Reviewing nanobody swaps against a Pseudomonas DUF4440 protein

A lone tryptophan marked the modelled binding site on the target, a DUF4440 domain-containing protein from Pseudomonas. It sat on a strand, in a surface rich in aliphatic and aromatic side chains and bordered by helices. Nothing was measured in a lab: the structures were predicted, and each effect was judged by a computed score.

Target sequence: MQSGEPQQVAALYSDDAILLPTLSSKPRLTAESRIDYFKGFLSKQPSGVLNTYHVTQGCNMVNLSGLYTFTFARTGEKVPARYSFTYRLDAGHWLIHSHHSSLLPGS

Starting nanobody: QVQLVESGGGLVQPGGSLRLSCAASRSISSVDIMGWYRQAPGKERESVASHGIGGITYYADSVKGRFTISRDNAKNTVYLQMNSLKPEDTAVYYCTTHNPVYFGPSWGQGTQVTVSS

In the starting model, the binder's CDR1, CDR2 and nearby framework gathered around target Trp94 and the neighboring strand residues, while CDR3 reached toward the helices. Each round made one swap in the incumbent, the best design up to that point.

Round 1 tried Y58Q in CDR2, where the binder's tyrosine lay against target Leu89 and Gly92. The swap was predicted to weaken binding. Glutamine reached the same residues, but binder Ser50 lost its hydrogen bond to target Trp94, and binder Phe103 left target Leu42 and Pro46. New framework contacts with target His93 and Gln8 did not compensate. A flexible amide probably covered this patch less well than a flat ring.

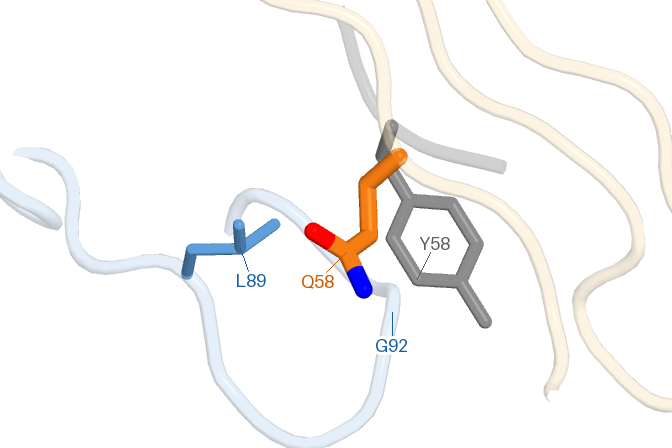
Y58Q beside target Leu89 and Gly92, with the old side chain in gray, the new one in orange and target residues in blue. Throughout, dashed lines are the polar contacts of just the one model drawn; the description keeps to bonds found in a majority of the models.

Round 2 replaced the same ring over target Leu89 and Gly92 with a small branched side chain, Y58V. The result was inferior to the incumbent by the score. Valine held target Leu89 but missed Gly92, and binder Phe103 again slipped off target Leu42 and Pro46. Hydrophobicity without the tyrosine's reach was apparently not enough.

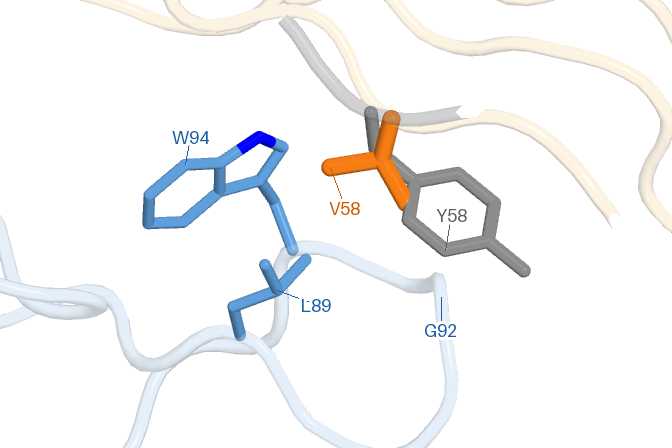
Y58V with target Leu89, Gly92 and Trp94.

Round 3 made I33L in CDR1, at an isoleucine that bridged target Tyr87 and Trp94. The calculation disfavored it. Leucine touched only Trp94, although binder His98 now met target Tyr87 and hydrogen-bonded to it. Since the side chains are isomers, the loss likely came from shape, with isoleucine's branch near the backbone fitting the aromatic pair better.

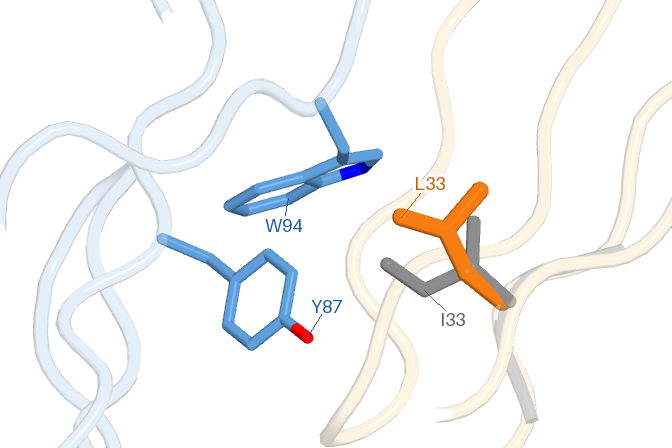
I33L with target Tyr87 and Trp94.

Round 4 added a hydroxyl in CDR3 with F103Y. The phenylalanine had rested among target Phe41, Leu42, Pro46 and Phe70. Predicted binding was about the same, and the incumbent stayed. Tyrosine kept target Phe70 and traded the others for Val9 and Phe38, suggesting that this area offered a ring more than one resting place.

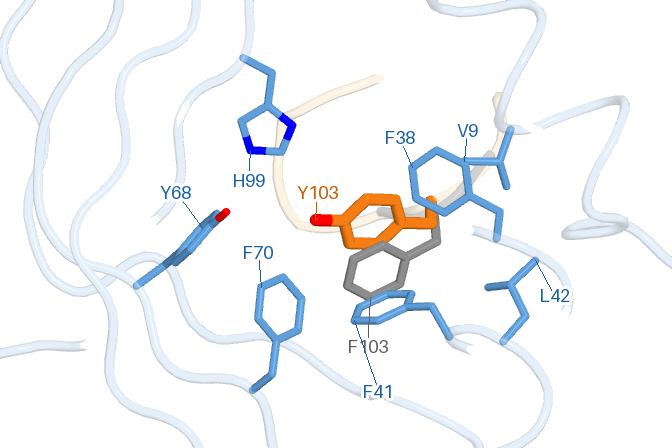
F103Y with target residues including Val9, Phe38, Phe41, Leu42 and Phe70.

Round 5, F103H, put a smaller, more polar ring where phenylalanine had met that same hydrophobic cluster. The swap was computed to be neutral and was not kept. Histidine made no persistent target contact, and binder Val101 lost target Tyr68. The contacts did not explain the tolerance, though it implied that this packing contributed little.

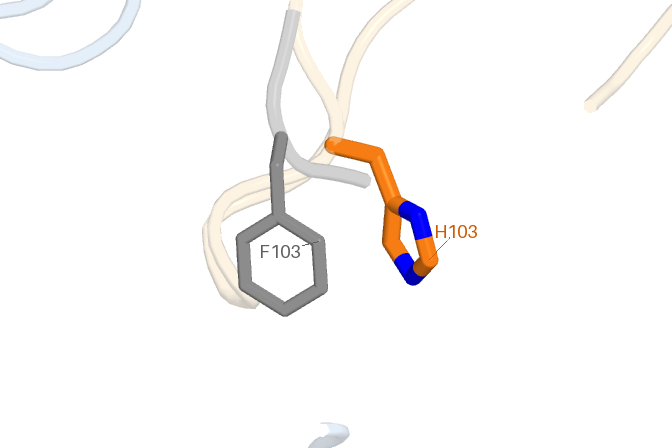
F103H, with the old binder laid onto the new pose and no target residue near enough to draw.

Round 6 introduced G52L in CDR2, where glycine only grazed target Trp94. It was predicted to diminish binding. Leucine did settle against the tryptophan, but binder Ile33 lost its own contact there. Binder Ile53 also shifted from target Val62 to Leu64, which binder Val31 no longer reached. The added bulk seemed to displace neighbors that were already well seated.

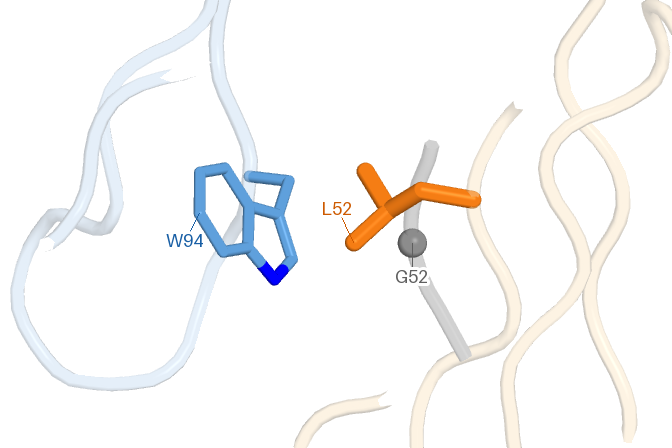
G52L beside target Trp94.

Round 7 placed a charge at the isoleucine spanning target Tyr87 and Trp94, with I33R. This was computed to be unfavorable. Arginine touched both rings, but the hydrogen bond from binder Ser50 to target Trp94 disappeared. Taken with the leucine result, this suggested that the spot suited isoleucine's compact shape, and that merely reaching both rings was insufficient.

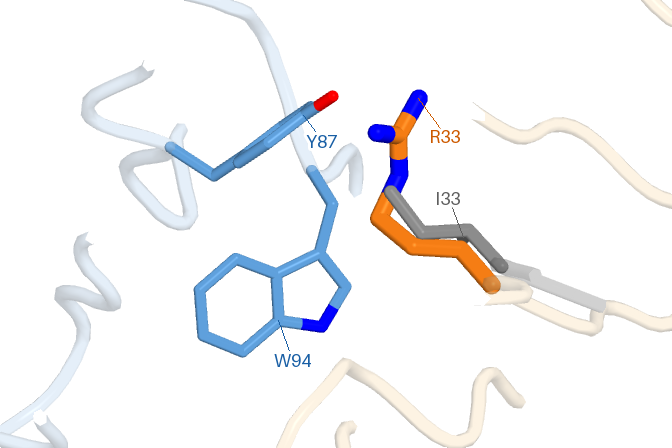
I33R with target Tyr87 and Trp94.

Round 8 tested I56S at a CDR2 isoleucine that leaned on target Gln57 and Trp94. By the score it was level with the incumbent, which remained. Serine kept the tryptophan contact and gave up the glutamine, so the latter was probably dispensable.

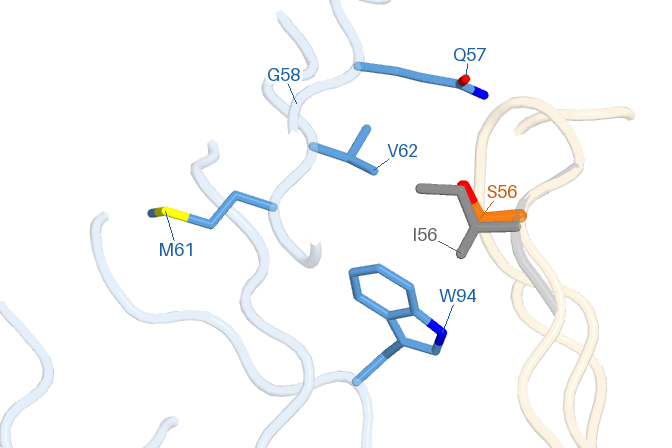
I56S with target Gln57, Gly58, Met61, Val62 and Trp94.

Round 9 made I53L, also in CDR2, where isoleucine sat against target Val55, Val62 and Tyr87. The calculation showed no real preference, and the swap was set aside. Leucine exchanged target Val55 for Leu64, while binder Val31 lost Leu64. Hydrophobic contact appeared to be redistributed with no net gain.

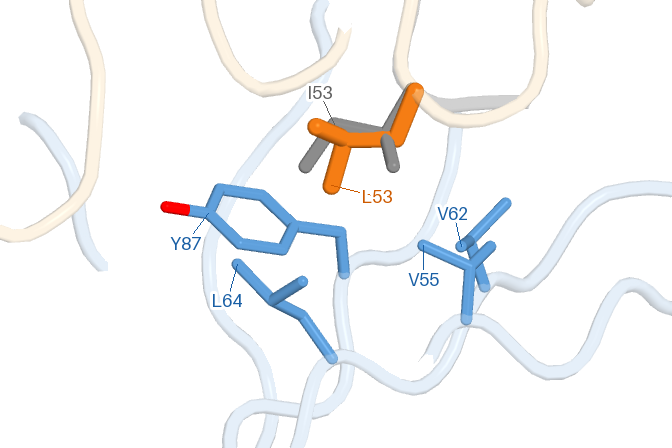
I53L among target Val55, Val62, Leu64 and Tyr87.

Round 10 offered the same patch of target Val55, Val62 and Tyr87 an unbranched side chain, I53M. Predicted binding was again essentially unchanged, and isoleucine stayed. Methionine repeated leucine's exchange of contacts, and binder His98 gained packing and a hydrogen bond with target Tyr87. The patch seemed to accept similarly sized hydrophobic residues regardless of branching.

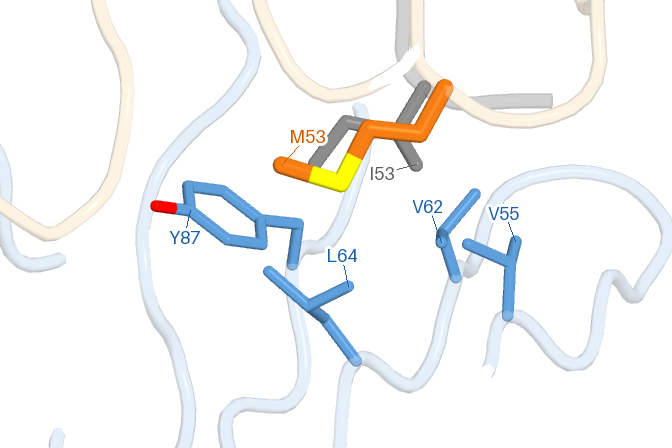
I53M among target Val55, Val62, Leu64 and Tyr87.

Round 11 tried P100G in CDR3, where proline nestled against target Leu50, Leu64 and Phe85. The swap was predicted to weaken binding. Glycine lost all that packing and formed a backbone hydrogen bond to target Tyr87 instead. The bond probably could not repay the uncovered hydrophobic surface and the extra flexibility of the loop.

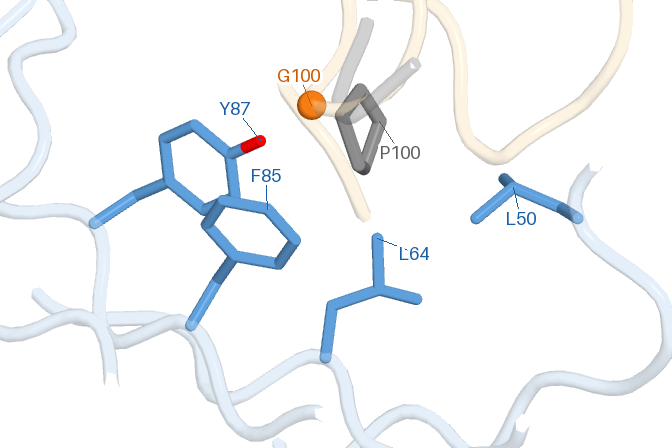
P100G with target Leu50, Leu64, Phe85 and Tyr87.

Round 12 returned to the binder tyrosine on target Leu89 and Gly92 with Y58R. It was far inferior by the score. Arginine retained target Leu89 and hydrogen-bonded to Asn60, but left Gly92. As with glutamine and valine, losing the ring was the likely cost, and a charge beside the leucine may have deepened it.

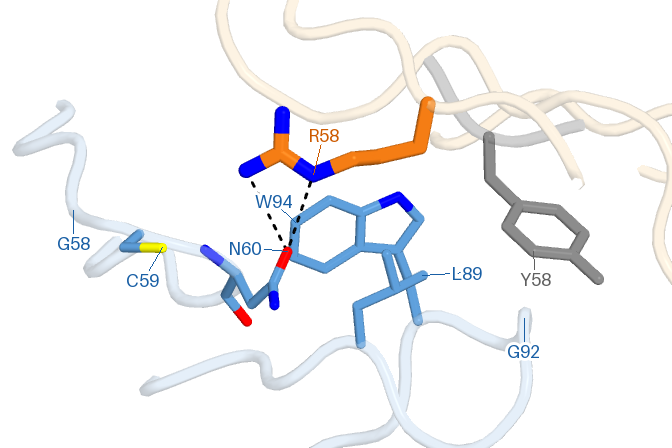
Y58R with target residues including Asn60, Leu89, Gly92 and Trp94.

Round 13 made S50G at the CDR2 serine that hydrogen-bonded to target Trp94. The calculation disfavored the change. Glycine had no lasting target contact, and binder Phe103 lost target Leu42 and Pro46, although binder Ile53 gained target Leu64 and binder Pro100 gained target Tyr68. The serine's bond plausibly helped position the binder on the tryptophan.

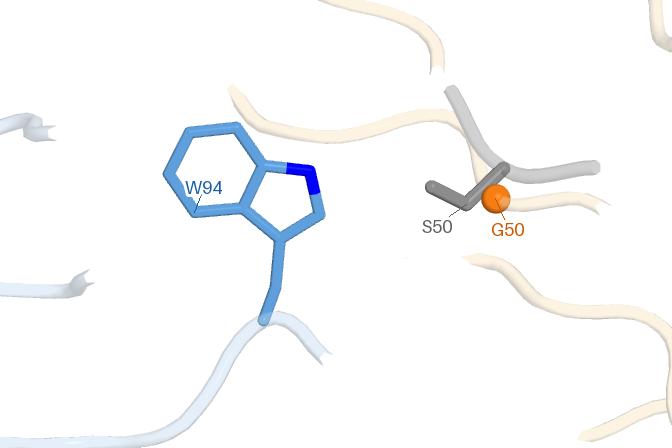
S50G beside target Trp94.

Round 14 tested P105R near the end of CDR3, where proline lay against target Leu12 on a helix. It was predicted to boost binding, and this variant replaced the starting design as the incumbent. Arginine only brushed target Leu12 and Trp94, so its own contacts did not explain the gain. Removing proline's backbone restraint may have let the loop settle better.

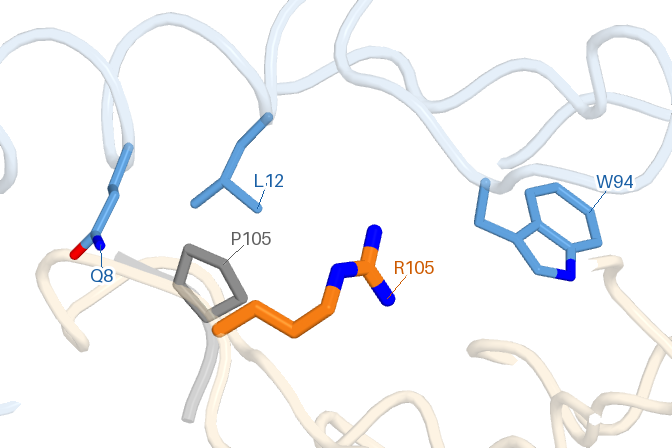
P105R with target Gln8, Leu12 and Trp94.

Round 15 made I56L in the new incumbent, whose isoleucine touched target Gln57, Val62 and Trp94. The effect was computed to be neutral, and the swap was dropped. Leucine kept target Gln57 and Trp94 but lost Val62. Like the earlier serine, it suggested that side-chain shape mattered little here.

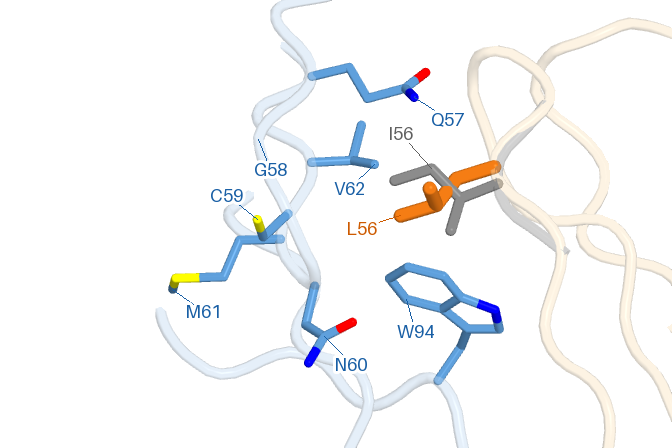
I56L with the target stretch from Gln57 to Val62, and Trp94.

Round 16, F103L, removed the aromatic ring that now lay among target Phe41, Leu42, Pro46, Ser47 and Phe70. The variant was comparable by the score, leaving the incumbent in place. Leucine kept all of these except Ser47, while binder Pro100 gained target Tyr87 and binder Val101 gained target Phe70. With tyrosine and histidine also tolerated, this position appeared to have no strict need for phenylalanine.

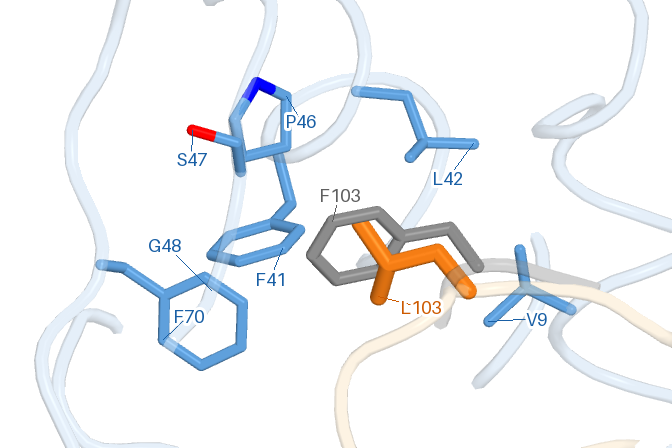
F103L with target residues including Phe41, Leu42, Pro46, Ser47 and Phe70.

Round 17 introduced Y102Q at a CDR3 tyrosine that only skimmed target Leu12. The swap was predicted to strengthen binding and joined P105R in the incumbent. Glutamine was just as marginal against target Leu12, so direct contact offered no explanation. A smaller polar side chain may have suited the loop's conformation or its exposure to solvent.

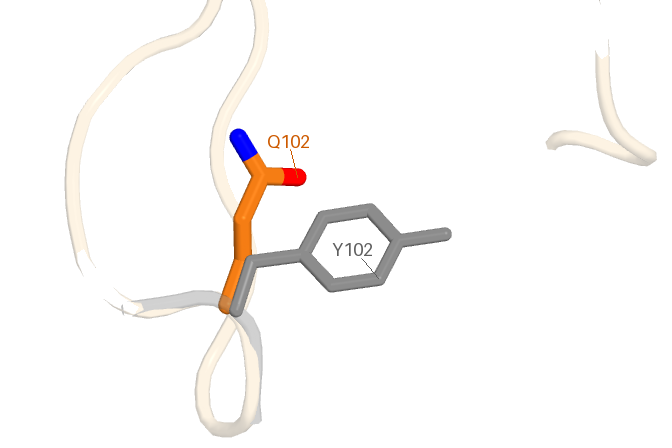
Y102Q, with no target residue near enough to draw.

Round 18 tried P100L, enlarging the proline that sat against target Leu50, Leu64, Phe85 and Tyr87. This was computed to be strongly unfavorable, and the incumbent stood. Leucine kept target Leu50, Leu64 and Phe85 and reached Tyr68 and Tyr83, but left Tyr87. Binder His98 also lost its hydrogen bond to the backbone of target Trp94. Since both glycine and leucine fell short, proline likely supplied a backbone shape as well as a close fit.

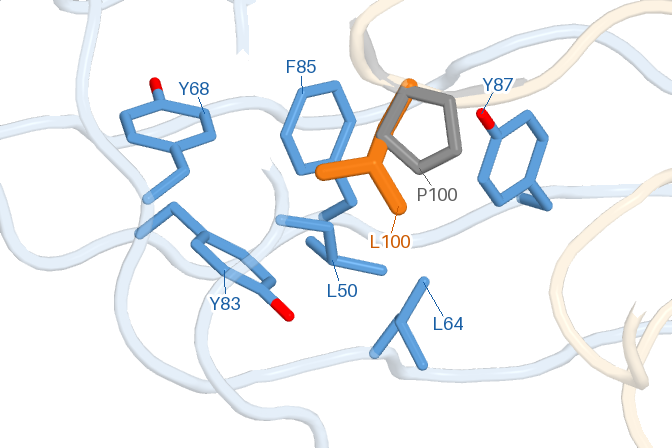
P100L with target Leu50, Leu64, Tyr68, Tyr83, Phe85 and Tyr87.

The best design overall carried P105R and Y102Q. It was far superior to the start by the score, and its interface was predicted with confidence.

Final nanobody: QVQLVESGGGLVQPGGSLRLSCAASRSISSVDIMGWYRQAPGKERESVASHGIGGITYYADSVKGRFTISRDNAKNTVYLQMNSLKPEDTAVYYCTTHNPVQFGRSWGQGTQVTVSS

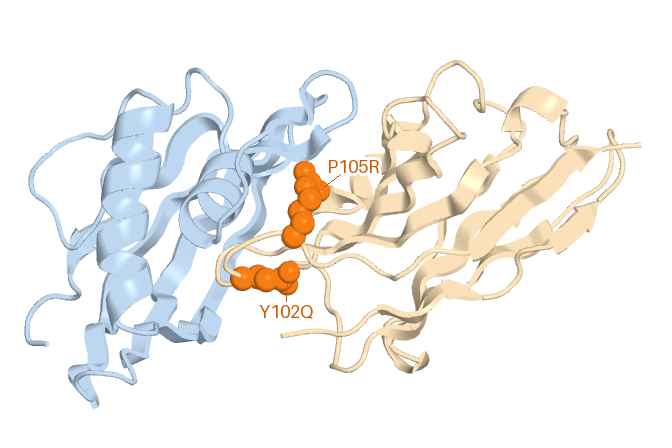
The final complex, with the target in pale blue, the binder in pale orange and the changed side chains, Gln102 and Arg105, as orange spheres.

The predictions favored a binder that fitted closely around target Trp94 and the hydrophobic strand surface beside it. That meant a compact, branched Ile33 against target Tyr87 and Trp94, a small hydrogen-bonding Ser50 at the tryptophan, an aromatic Tyr58 over target Leu89 and Gly92, and a rigid Pro100 against target Leu50, Leu64 and Phe85. Binder Ser30, Val31, Tyr37, Ser47, His98 and Val101 also made contacts, but were never varied. Binder position 53 accepted other medium-sized hydrophobic residues, and positions 56 and 103 tolerated both polar and nonpolar replacements.

The calculation disfavored arginine at binder positions 33 and 58, leucine's bulk in place of Gly52, and either shrinking or enlarging Pro100, even when new contacts appeared. It favored keeping that core intact and placing polar side chains, glutamine at 102 and arginine at 105, on the CDR3 fringe of the interface.